# A Helical Minibinder for a Transposase Zinc-Ribbon Protein

The target, a transposase zinc-ribbon domain-containing protein from Sulfitobacter: MNILNPNRQGSISWMMACLALPEDGVRVAYPDELSCTRRLAEVRWPKGVRCIRCESSDISFLKLRKLYHCRNCRTQFSVTSGTIAHRSHLELRMWFIAAEDIITAYARSTAAAWLTGHGLAEKYAISYAAAYRLKKQLLDDLSNPSGLIGPSICVRNVPLPPNAESSETYLNAWLIEQMMTMRRR

The starting binder, 91 residues long: DREWNERRRSDNKSLLKLLRRMLKRFMRLVRDLADDDDVDADDVGRLQSRFRRLFRFFSKNDSRDTSTDTLVLLLFALKNFFWAVFFERDD

Co-folded model of the target and the binder:
């Protein structure tokens, strides 16, 4: 299921994404930049890494620099090249963590006060301008069917009730109950 | 239309059953808060009273008599009360 379905009510999409987050949280599931890089690569290139310039599959990975090297055209690129995270000074892991926080807050409908640029800036110890851009770019990526960050972290299967397609109100209530029983540790 | 009305009544019956189950769970969770030393007993008492009134409302209302709009408003109220209680405690 798409993380944010543009044809669904926002509350349902946020709750489904929240229930799909790792049980122990993104910080535990993706403990370093390398684990985030590998996970994003799995989502971006499910059949294996391909060159962003020539589409060759003859690719080596420079683990120390976290860069891919195309042996055909000599282009070097990162897992984030051509994505919203490419020109950011923020680590990819920060994008994963912020995405989890945004999904959780919107799913709960109670965290709007801290989801401001000032609240995010304080939580992550970054500038207001960086926090504002991060939030805007993440919301855009999460709502994009081709977005990569949501699928990278929303990895759990979310069981749906037998009558999920018959009533959005019933699905809302059911998902709220699931969130009550699946509180994160 | 007759088919539309029958589907709406069936949906309301299923939703009401689920809302009653959620309300029972809320009341259990609020009872467990009463054992927490960090929680003001007056605040717990106010929550318990509020949920008891909601439960009586659900117990008195047949699914045939409860409008979908009323059920939607109650759903939002339950969601807001749940996360207001547990958001403060999860931080």
């Amino acid at each position: 299921m798409n993380i944010l379905n543009p044809n669904r009510q926002g509350s349902i999409s946020w709750m489904m994404a929240c229930l799909a987050l790792p049980e122990d949280g993104v910080r535990v599931a993706y403990p370093d930049e390398l684990s985030c890089t590998r996970r994003l690569a799995e989502v971006r290139w499910p059949k294996g890494v391909r060159c962003i310039r020539c589409e060759s599959s003859d690719i080596s990975f420079l683990k120390l620099r976290k860069l891919y090297h195309c042996r055909n055209c000599r282009t070097q690129f990162s897992v984030t090249s051509g994505t919203i995270a490419h020109r950011s000074h923020l680590e990819l892991r920060m994008w994963f963590i912020a995405a989890e926080d945004i999904i959780t807050a919107y799913a709960r409908s109670t965290a709007a006060a801290w989801l401001t640029g000032h609240g995010l800036a304080e939580k992550y110890a970054i500038s207001y301008a960086a926090a504002y851009r991060l939030k805007k770019q993440l919301l855009d990526d999460l709502s994009n069917p081709s977005g990569l960050i949501g699928p990278s972290i929303c990895v759990r299967n979310v069981p749906l009730p037998p009558n999920a397609e018959s009533s959005e109100t019933y699905l809302n209530a059911w998902l709220i109950e699931q969130m009550m029983t699946m509180r994160r540790r | 239309d007759r088919e539309w009305n029958e589907r709406r009544r069936s949906d309301n019956k299923s939703l009401l059953k689920l809302l009653r189950r959620m309300l029972k769970r809320f009341m259990r969770l609020v009872r467990d808060l009463a054992d927490d030393d960090d929680v003001d007993a007056d605040d717990v008492g106010r929550l318990q009273s509020r949920f008891r009134r909601l439960f009586r409302f659900f117990s008195k209302n047949d699914s045939r008599d409860t409008s979908t709009d009323t059920l939607v408003l109650l759903l939002f109220a339950l969601k807001n009360f749940f996360w207001a209680v547990f958001f403060e405690r999860d931080d």

The site centres on a target helix that presents Tyr170, Ala173, Trp174, Ile176, Met179 and Met180, a largely nonpolar surface interrupted by Glu177. Beside it lie the target's Ser11 and the segment from Ala107 to Ala111. The binder meets this site with its first and third helices.

Nothing here rests on binding measurements; structures and outcomes alike are computed. Each round alters the parent sequence, the best binder so far. Substituted residues always belong to the binder, and the partners they touch to the target.

## Round 1: Leu75

Threonine goes in place of Leu75, which sits in the third helix against the target's Asn172, Ala173 and Ile176. The predicted stability of the complex is essentially unchanged, and the parent sequence stays. Threonine only grazes Asn172 and Ile176, which suggests that leucine's fuller packing is dispensable.

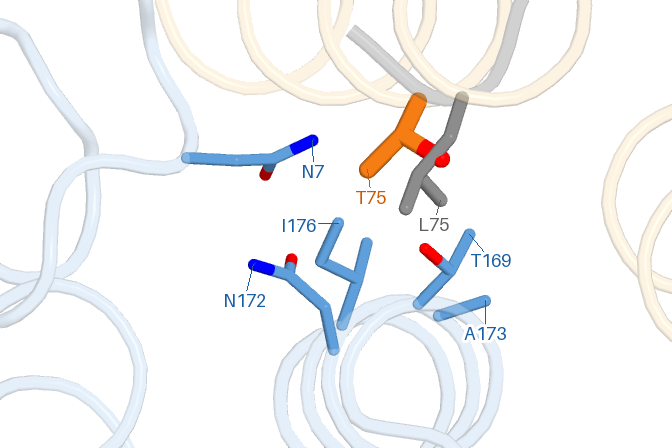
Threonine (orange) in place of Leu75 (gray), with target Asn7, Thr169, Asn172, Ala173 and Ile176 (blue). Each close-up shows one of several predicted models, with close polar atoms joined by dashes; the description keeps to bonds found in a majority of the models.

## Round 2: Arg21

Arg21, in the first helix, forms a salt bridge with the target's Glu177. Tyrosine in its place is predicted to destabilize the complex and is dropped. The variant cannot be placed reliably on the target, but a neutral phenol cannot form an ion pair, and that loss is the likely cost.

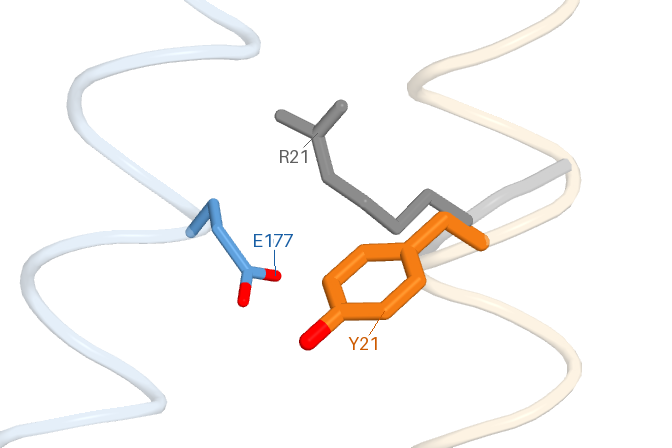
Tyrosine in place of Arg21, with target Glu177.

## Round 3: Leu15, Trp83 and Phe87

This round puts valine in place of Leu15, glutamine in place of Trp83 and isoleucine in place of Phe87. Leu15, in the first helix, rests on the target's Thr169 and Tyr170. In the third, Trp83 lies against Arg108 and Met179, while Phe87 brushes Arg108.

Together the substitutions are predicted to destabilize the complex, and none is kept. The binding geometry becomes uncertain. All three shrink a hydrophobic side chain, so lost packing is plausible, though the blame cannot be apportioned.

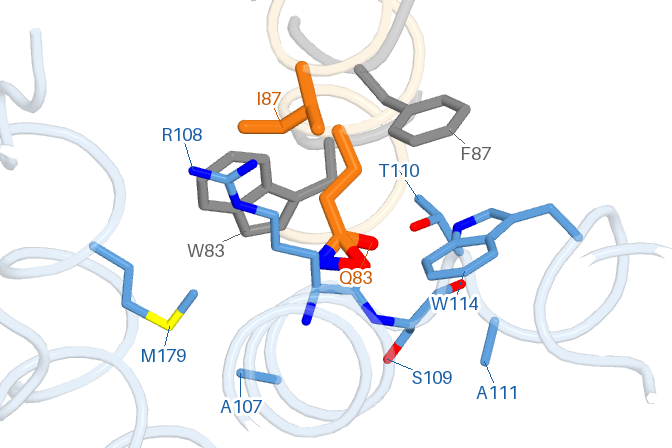
Glutamine in place of Trp83 and isoleucine in place of Phe87, with target Ala107 to Ala111, Trp114 and Met179.

## Round 4: Arg46, Leu75 and Asp91

Threonine in place of Leu75 returns, with glutamate in place of Arg46 in the second helix and serine in place of the terminal Asp91. Only Leu75 has steady target partners, namely Asn172, Ala173 and Ile176.

The combination is predicted to stabilize the complex and becomes the parent sequence. Thr75 settles against Ala173, while Glu46 and Ser91 make no lasting contact. Elsewhere, the binder's Phe82 reaches Arg183, and its Phe87 reaches Thr110 and Trp114. Since threonine alone made little difference, the other substitutions probably contribute, by a route their contacts do not reveal.

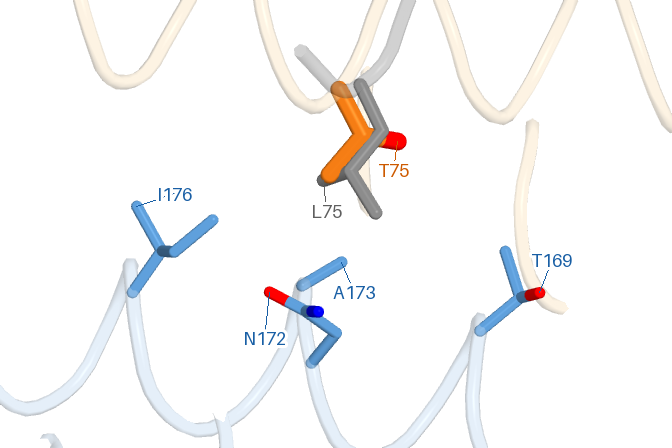
Threonine in place of Leu75, with target Thr169, Asn172, Ala173 and Ile176.

## Round 5: Phe82

Tyrosine goes in place of Phe82, a third-helix residue lying against the target's Met180 and Arg183. The substitution is predicted to destabilize the complex and is set aside. Tyr82 merely skims Met179 and Met180. The binder's Arg25 gains contact with Met180, but its Trp83 and Asp90 lose Arg183, salt bridge included. The added hydroxyl may fit poorly beside the methionines.

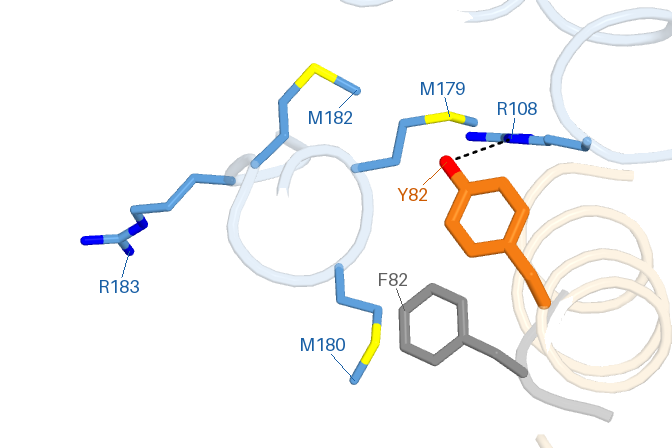
Tyrosine in place of Phe82, with target Arg108, Met179, Met180, Met182 and Arg183.

## Round 6: Leu15, Phe82 and Phe86

Lysine stands in place of Leu15, leucine in place of Phe82 and alanine in place of Phe86. Leu15 touches the target's Thr169 and Tyr170; both third-helix phenylalanines touch Arg183, and Phe82 also meets Met180.

The set is predicted to destabilize the complex severely and is discarded. No dependable arrangement emerges. A new charge at a packing position, the removal of two rings, or both could be responsible.

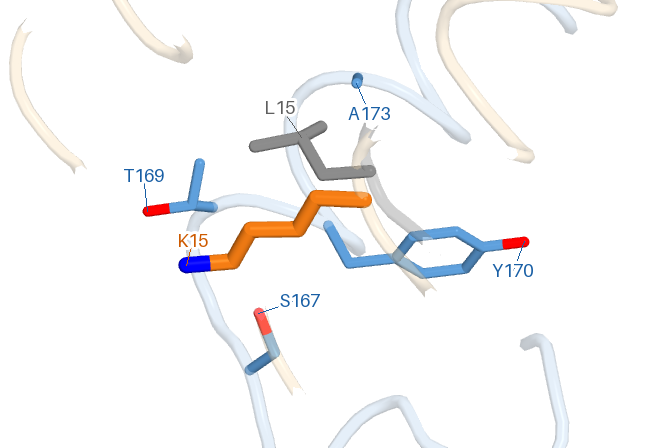
Lysine in place of Leu15, laid onto the earlier design's pose, with target Ser167, Thr169, Tyr170 and Ala173.

## Round 7: Leu19, Leu29 and Lys79

The first helix receives tryptophan in place of Leu19, which grazes the target's Ala173, and isoleucine in place of Leu29, which contacts Arg184. The third receives histidine in place of Lys79, which lies along Arg108 and Ile176 and hydrogen-bonds to the target's Ser11, Ser109 and Ala107 backbone.

These substitutions are predicted to destabilize the complex greatly, so the parent sequence stands. The new contacts cannot be trusted. Histidine may be too short to reach lysine's partners, or tryptophan may crowd the interface.

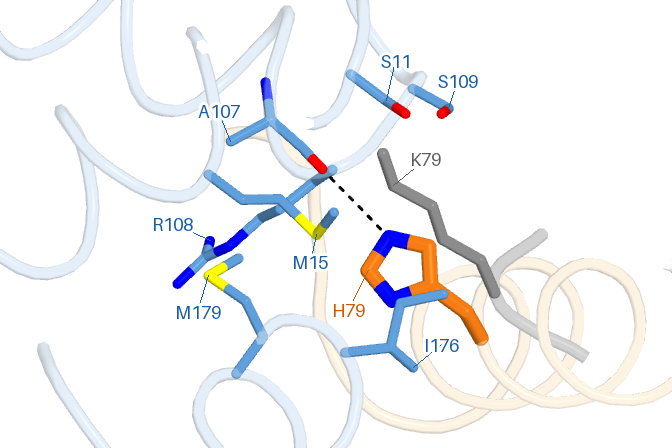
Histidine in place of Lys79, with target Ser11, Ala107, Arg108, Ser109 and Ile176.

## Round 8: Phe26

Phe26, in the first helix, leans on the target's Met180. Leucine in its place is predicted to stabilize the complex greatly, and this variant becomes the parent sequence.

Leu26 keeps the contact with Met180, and the binder's Met22 and Arg25 now join it there. In exchange, Met22 leaves Ala173, Phe82 leaves Arg183, and Lys79 loses its hydrogen bond to Ser109. The smaller side chain probably lets the helix close more snugly around the target's methionine.

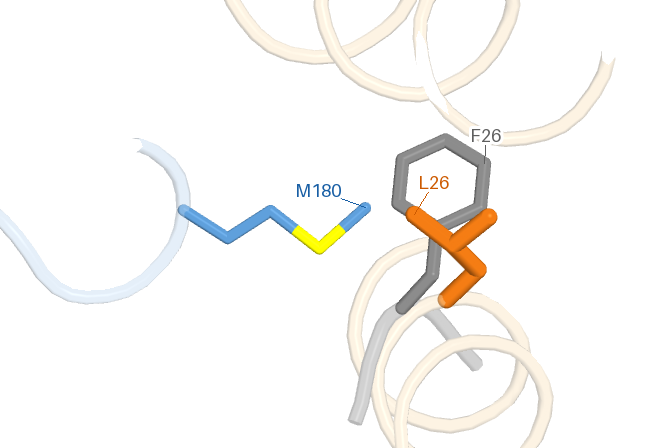
Leucine in place of Phe26, with target Met180.

## Round 9: Ser14, Met22 and Val72

Here aspartate is in place of Ser14, isoleucine in place of Met22 and glutamate in place of Val72. In the first helix, Ser14 touches the target's Tyr170, and Met22 spans Ile176, Glu177 and Met180. Val72, in the third, lightly meets Thr169.

The trio is predicted to destabilize the complex and is not retained. Glu72 gains a hydrogen bond to Thr169, and the binder's Arg25 and Phe82 add contacts. However, Asp14 nearly loses Tyr170, and Ile22 trades Ile176 for Ala173. Either loss, or the added negative charge, might outweigh the gains.

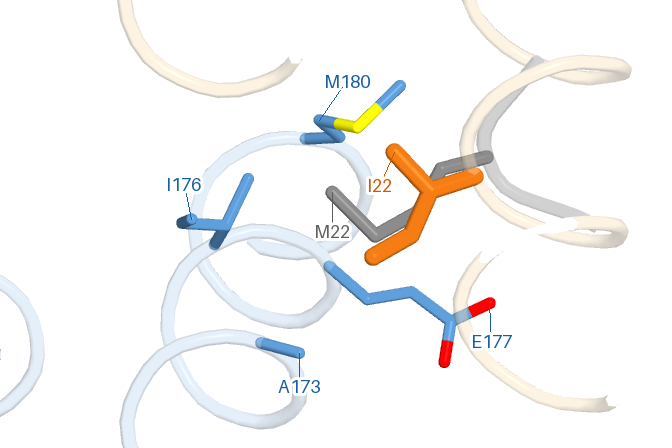
Isoleucine in place of Met22, with target Ala173, Ile176, Glu177 and Met180.

## Round 10: Phe82

Tyrosine in place of Phe82 is tried again, now in the parent sequence carrying Leu26, where the ring rests on the target's Met180 alone. It is predicted to destabilize the complex strongly, and phenylalanine stays.

Tyr82 keeps that contact and hydrogen-bonds to the Met180 backbone, while the binder's Lys79 gains the target's Ser11 and its Phe87 gains Arg108. These contacts do not explain the result. Possibly, stripping water from the hydroxyl costs more than its hydrogen bond repays.

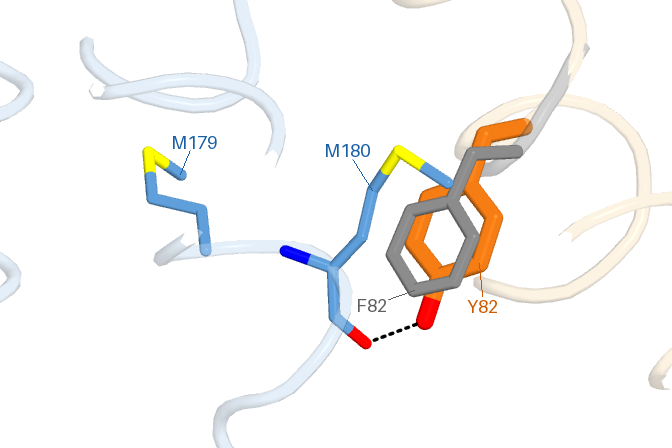
Tyrosine in place of Phe82, with target Met179 and Met180.

## Round 11: Lys79

Phenylalanine goes in place of Lys79, which runs past the target's Arg108 and Ile176 and hydrogen-bonds to the backbone of Ala107. This substitution is predicted to destabilize the complex sharply and is rejected. The ring preserves both packing contacts but not the hydrogen bond. Packing alone thus seems insufficient where lysine supplies a charged amine on a slender, flexible arm.

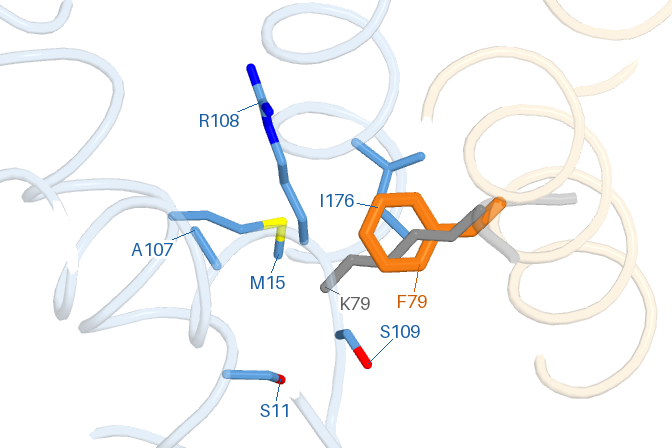
Phenylalanine in place of Lys79, with target Ser11, Met15, Ala107, Arg108, Ser109 and Ile176.

## Round 12: Arg25, Ser67 and Lys79

This variant has lysine in place of Arg25, glutamine in place of Ser67 and tyrosine in place of Lys79. Arg25, in the first helix, touches the target's Met180, and Lys79 engages Ala107, Arg108 and Ile176. Ser67, in a loop, has no steady partner.

The changes are predicted to destabilize the complex severely, and all are dropped. The binder's position is left unresolved. Given round 11, the loss of Lys79 is the leading suspect, although it is not isolated here.

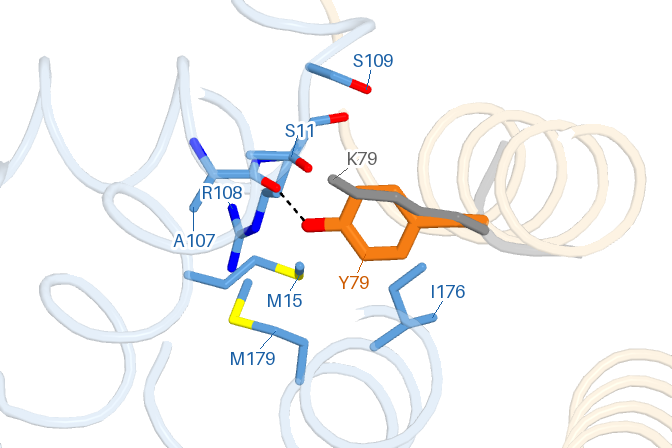
Tyrosine in place of Lys79, with target Ser11, Ala107, Arg108, Ser109 and Ile176.

## Round 13: Phe86

Phe86, late in the third helix, makes glancing contact with the target's Arg108 and Arg184. Lysine in its place is predicted to leave the complex about as stable as before and is not adopted. Lys86 just reaches Arg185, and the binder's Lys79 regains its hydrogen bond to Ser109. This peripheral position apparently does not need a ring.

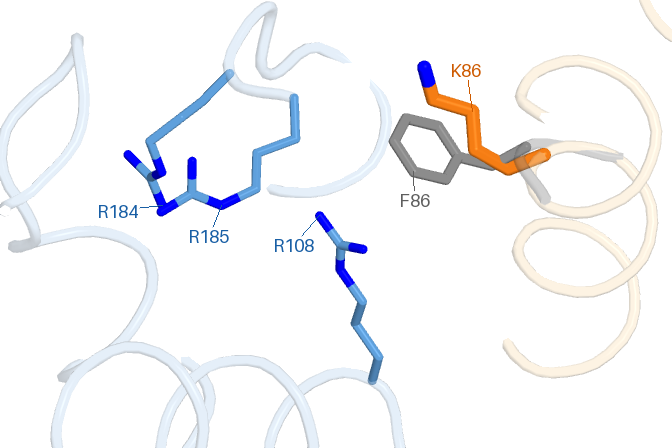
Lysine in place of Phe86, with target Arg108, Arg184 and Arg185.

## Round 14: Met22

Lysine goes in place of Met22, which lies across the target's Ile176, Glu177 and Met180. It is predicted to destabilize the complex greatly, so methionine remains. No convincing bound geometry results. Although Glu177 offers an opposite charge nearby, the position probably depends on methionine's close, nonpolar fit between Ile176 and Met180.

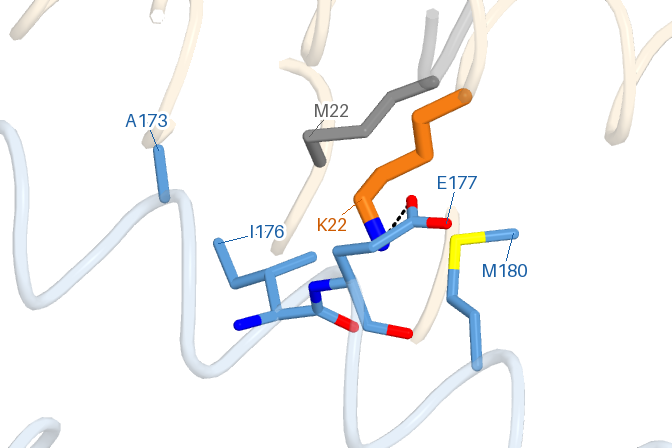
Lysine in place of Met22, with target Ala173, Ile176, Glu177 and Met180.

## Round 15: Met22, Lys79 and Arg89

Isoleucine in place of Met22 and tyrosine in place of Lys79 are combined with isoleucine in place of Arg89. Met22 covers the target's Ile176, Glu177 and Met180, and Lys79 meets Ala107, Arg108 and Ile176. Arg89, in the third helix, has no regular contact.

The combination is predicted to destabilize the complex and is not kept. The binder shifts, Ile22 again trades Ile176 for Ala173, and Ile89 stays free. Tyr79 hydrogen-bonds to the backbones of Ala107 and Ser109 and nestles among the target's Met15, Arg108, Ser109 and Ile176. Other binder residues gain contacts too, but perhaps none makes up for lysine's charge or methionine's fit.

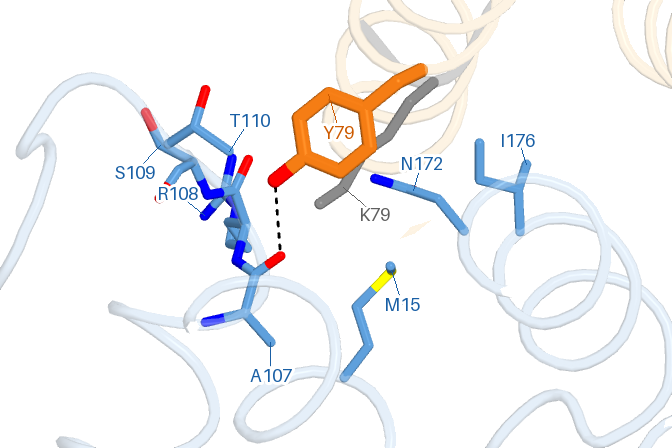
Tyrosine in place of Lys79, with target Met15, Ala107 to Thr110, Asn172 and Ile176.

## What the target wants from a binder

The best design comes from round 8 and is predicted to form a far more stable complex than the starting binder. It carries leucine in place of Phe26, glutamate in place of Arg46, threonine in place of Leu75 and serine in place of Asp91.

Its sequence: DREWNERRRSDNKSLLKLLRRMLKRLMRLVRDLADDDDVDADDVGELQSRFRRLFRFFSKNDSRDTSTDTLVLLTFALKNFFWAVFFERDS

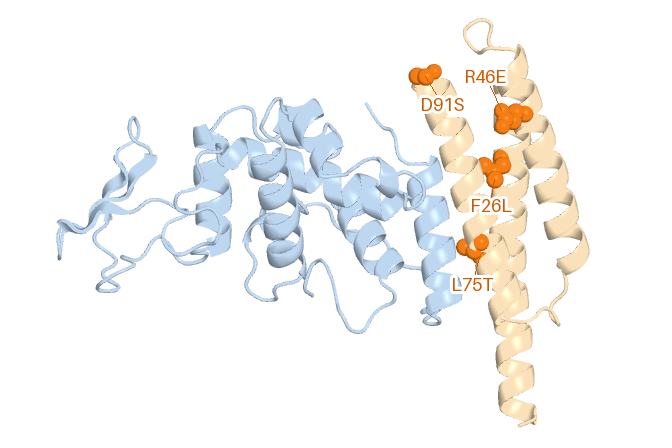
The final complex, with the target pale blue, the binder pale orange and side chains that differ from the start as orange spheres.

The predictions favor a snug nonpolar cluster around the target's Met180, built from methionine at binder position 22, leucine rather than phenylalanine at 26, and phenylalanine rather than tyrosine at 82. They also favor long, positively charged side chains at 21, where arginine pairs with Glu177, and at 79, where lysine reaches the Ala107 backbone.

The binder's Ser14, Leu15 and Leu18 cover the target's Tyr170, and its Trp83 covers Arg108 and Met179, though none is tested alone. Positions 75 and 86 appear more tolerant, accepting threonine and lysine respectively.

The predictions argue against lysine at 22, tyrosine at 21 or 82, and aromatic rings at 79. On this surface, an extra modelled hydrogen bond is no assurance of a gain.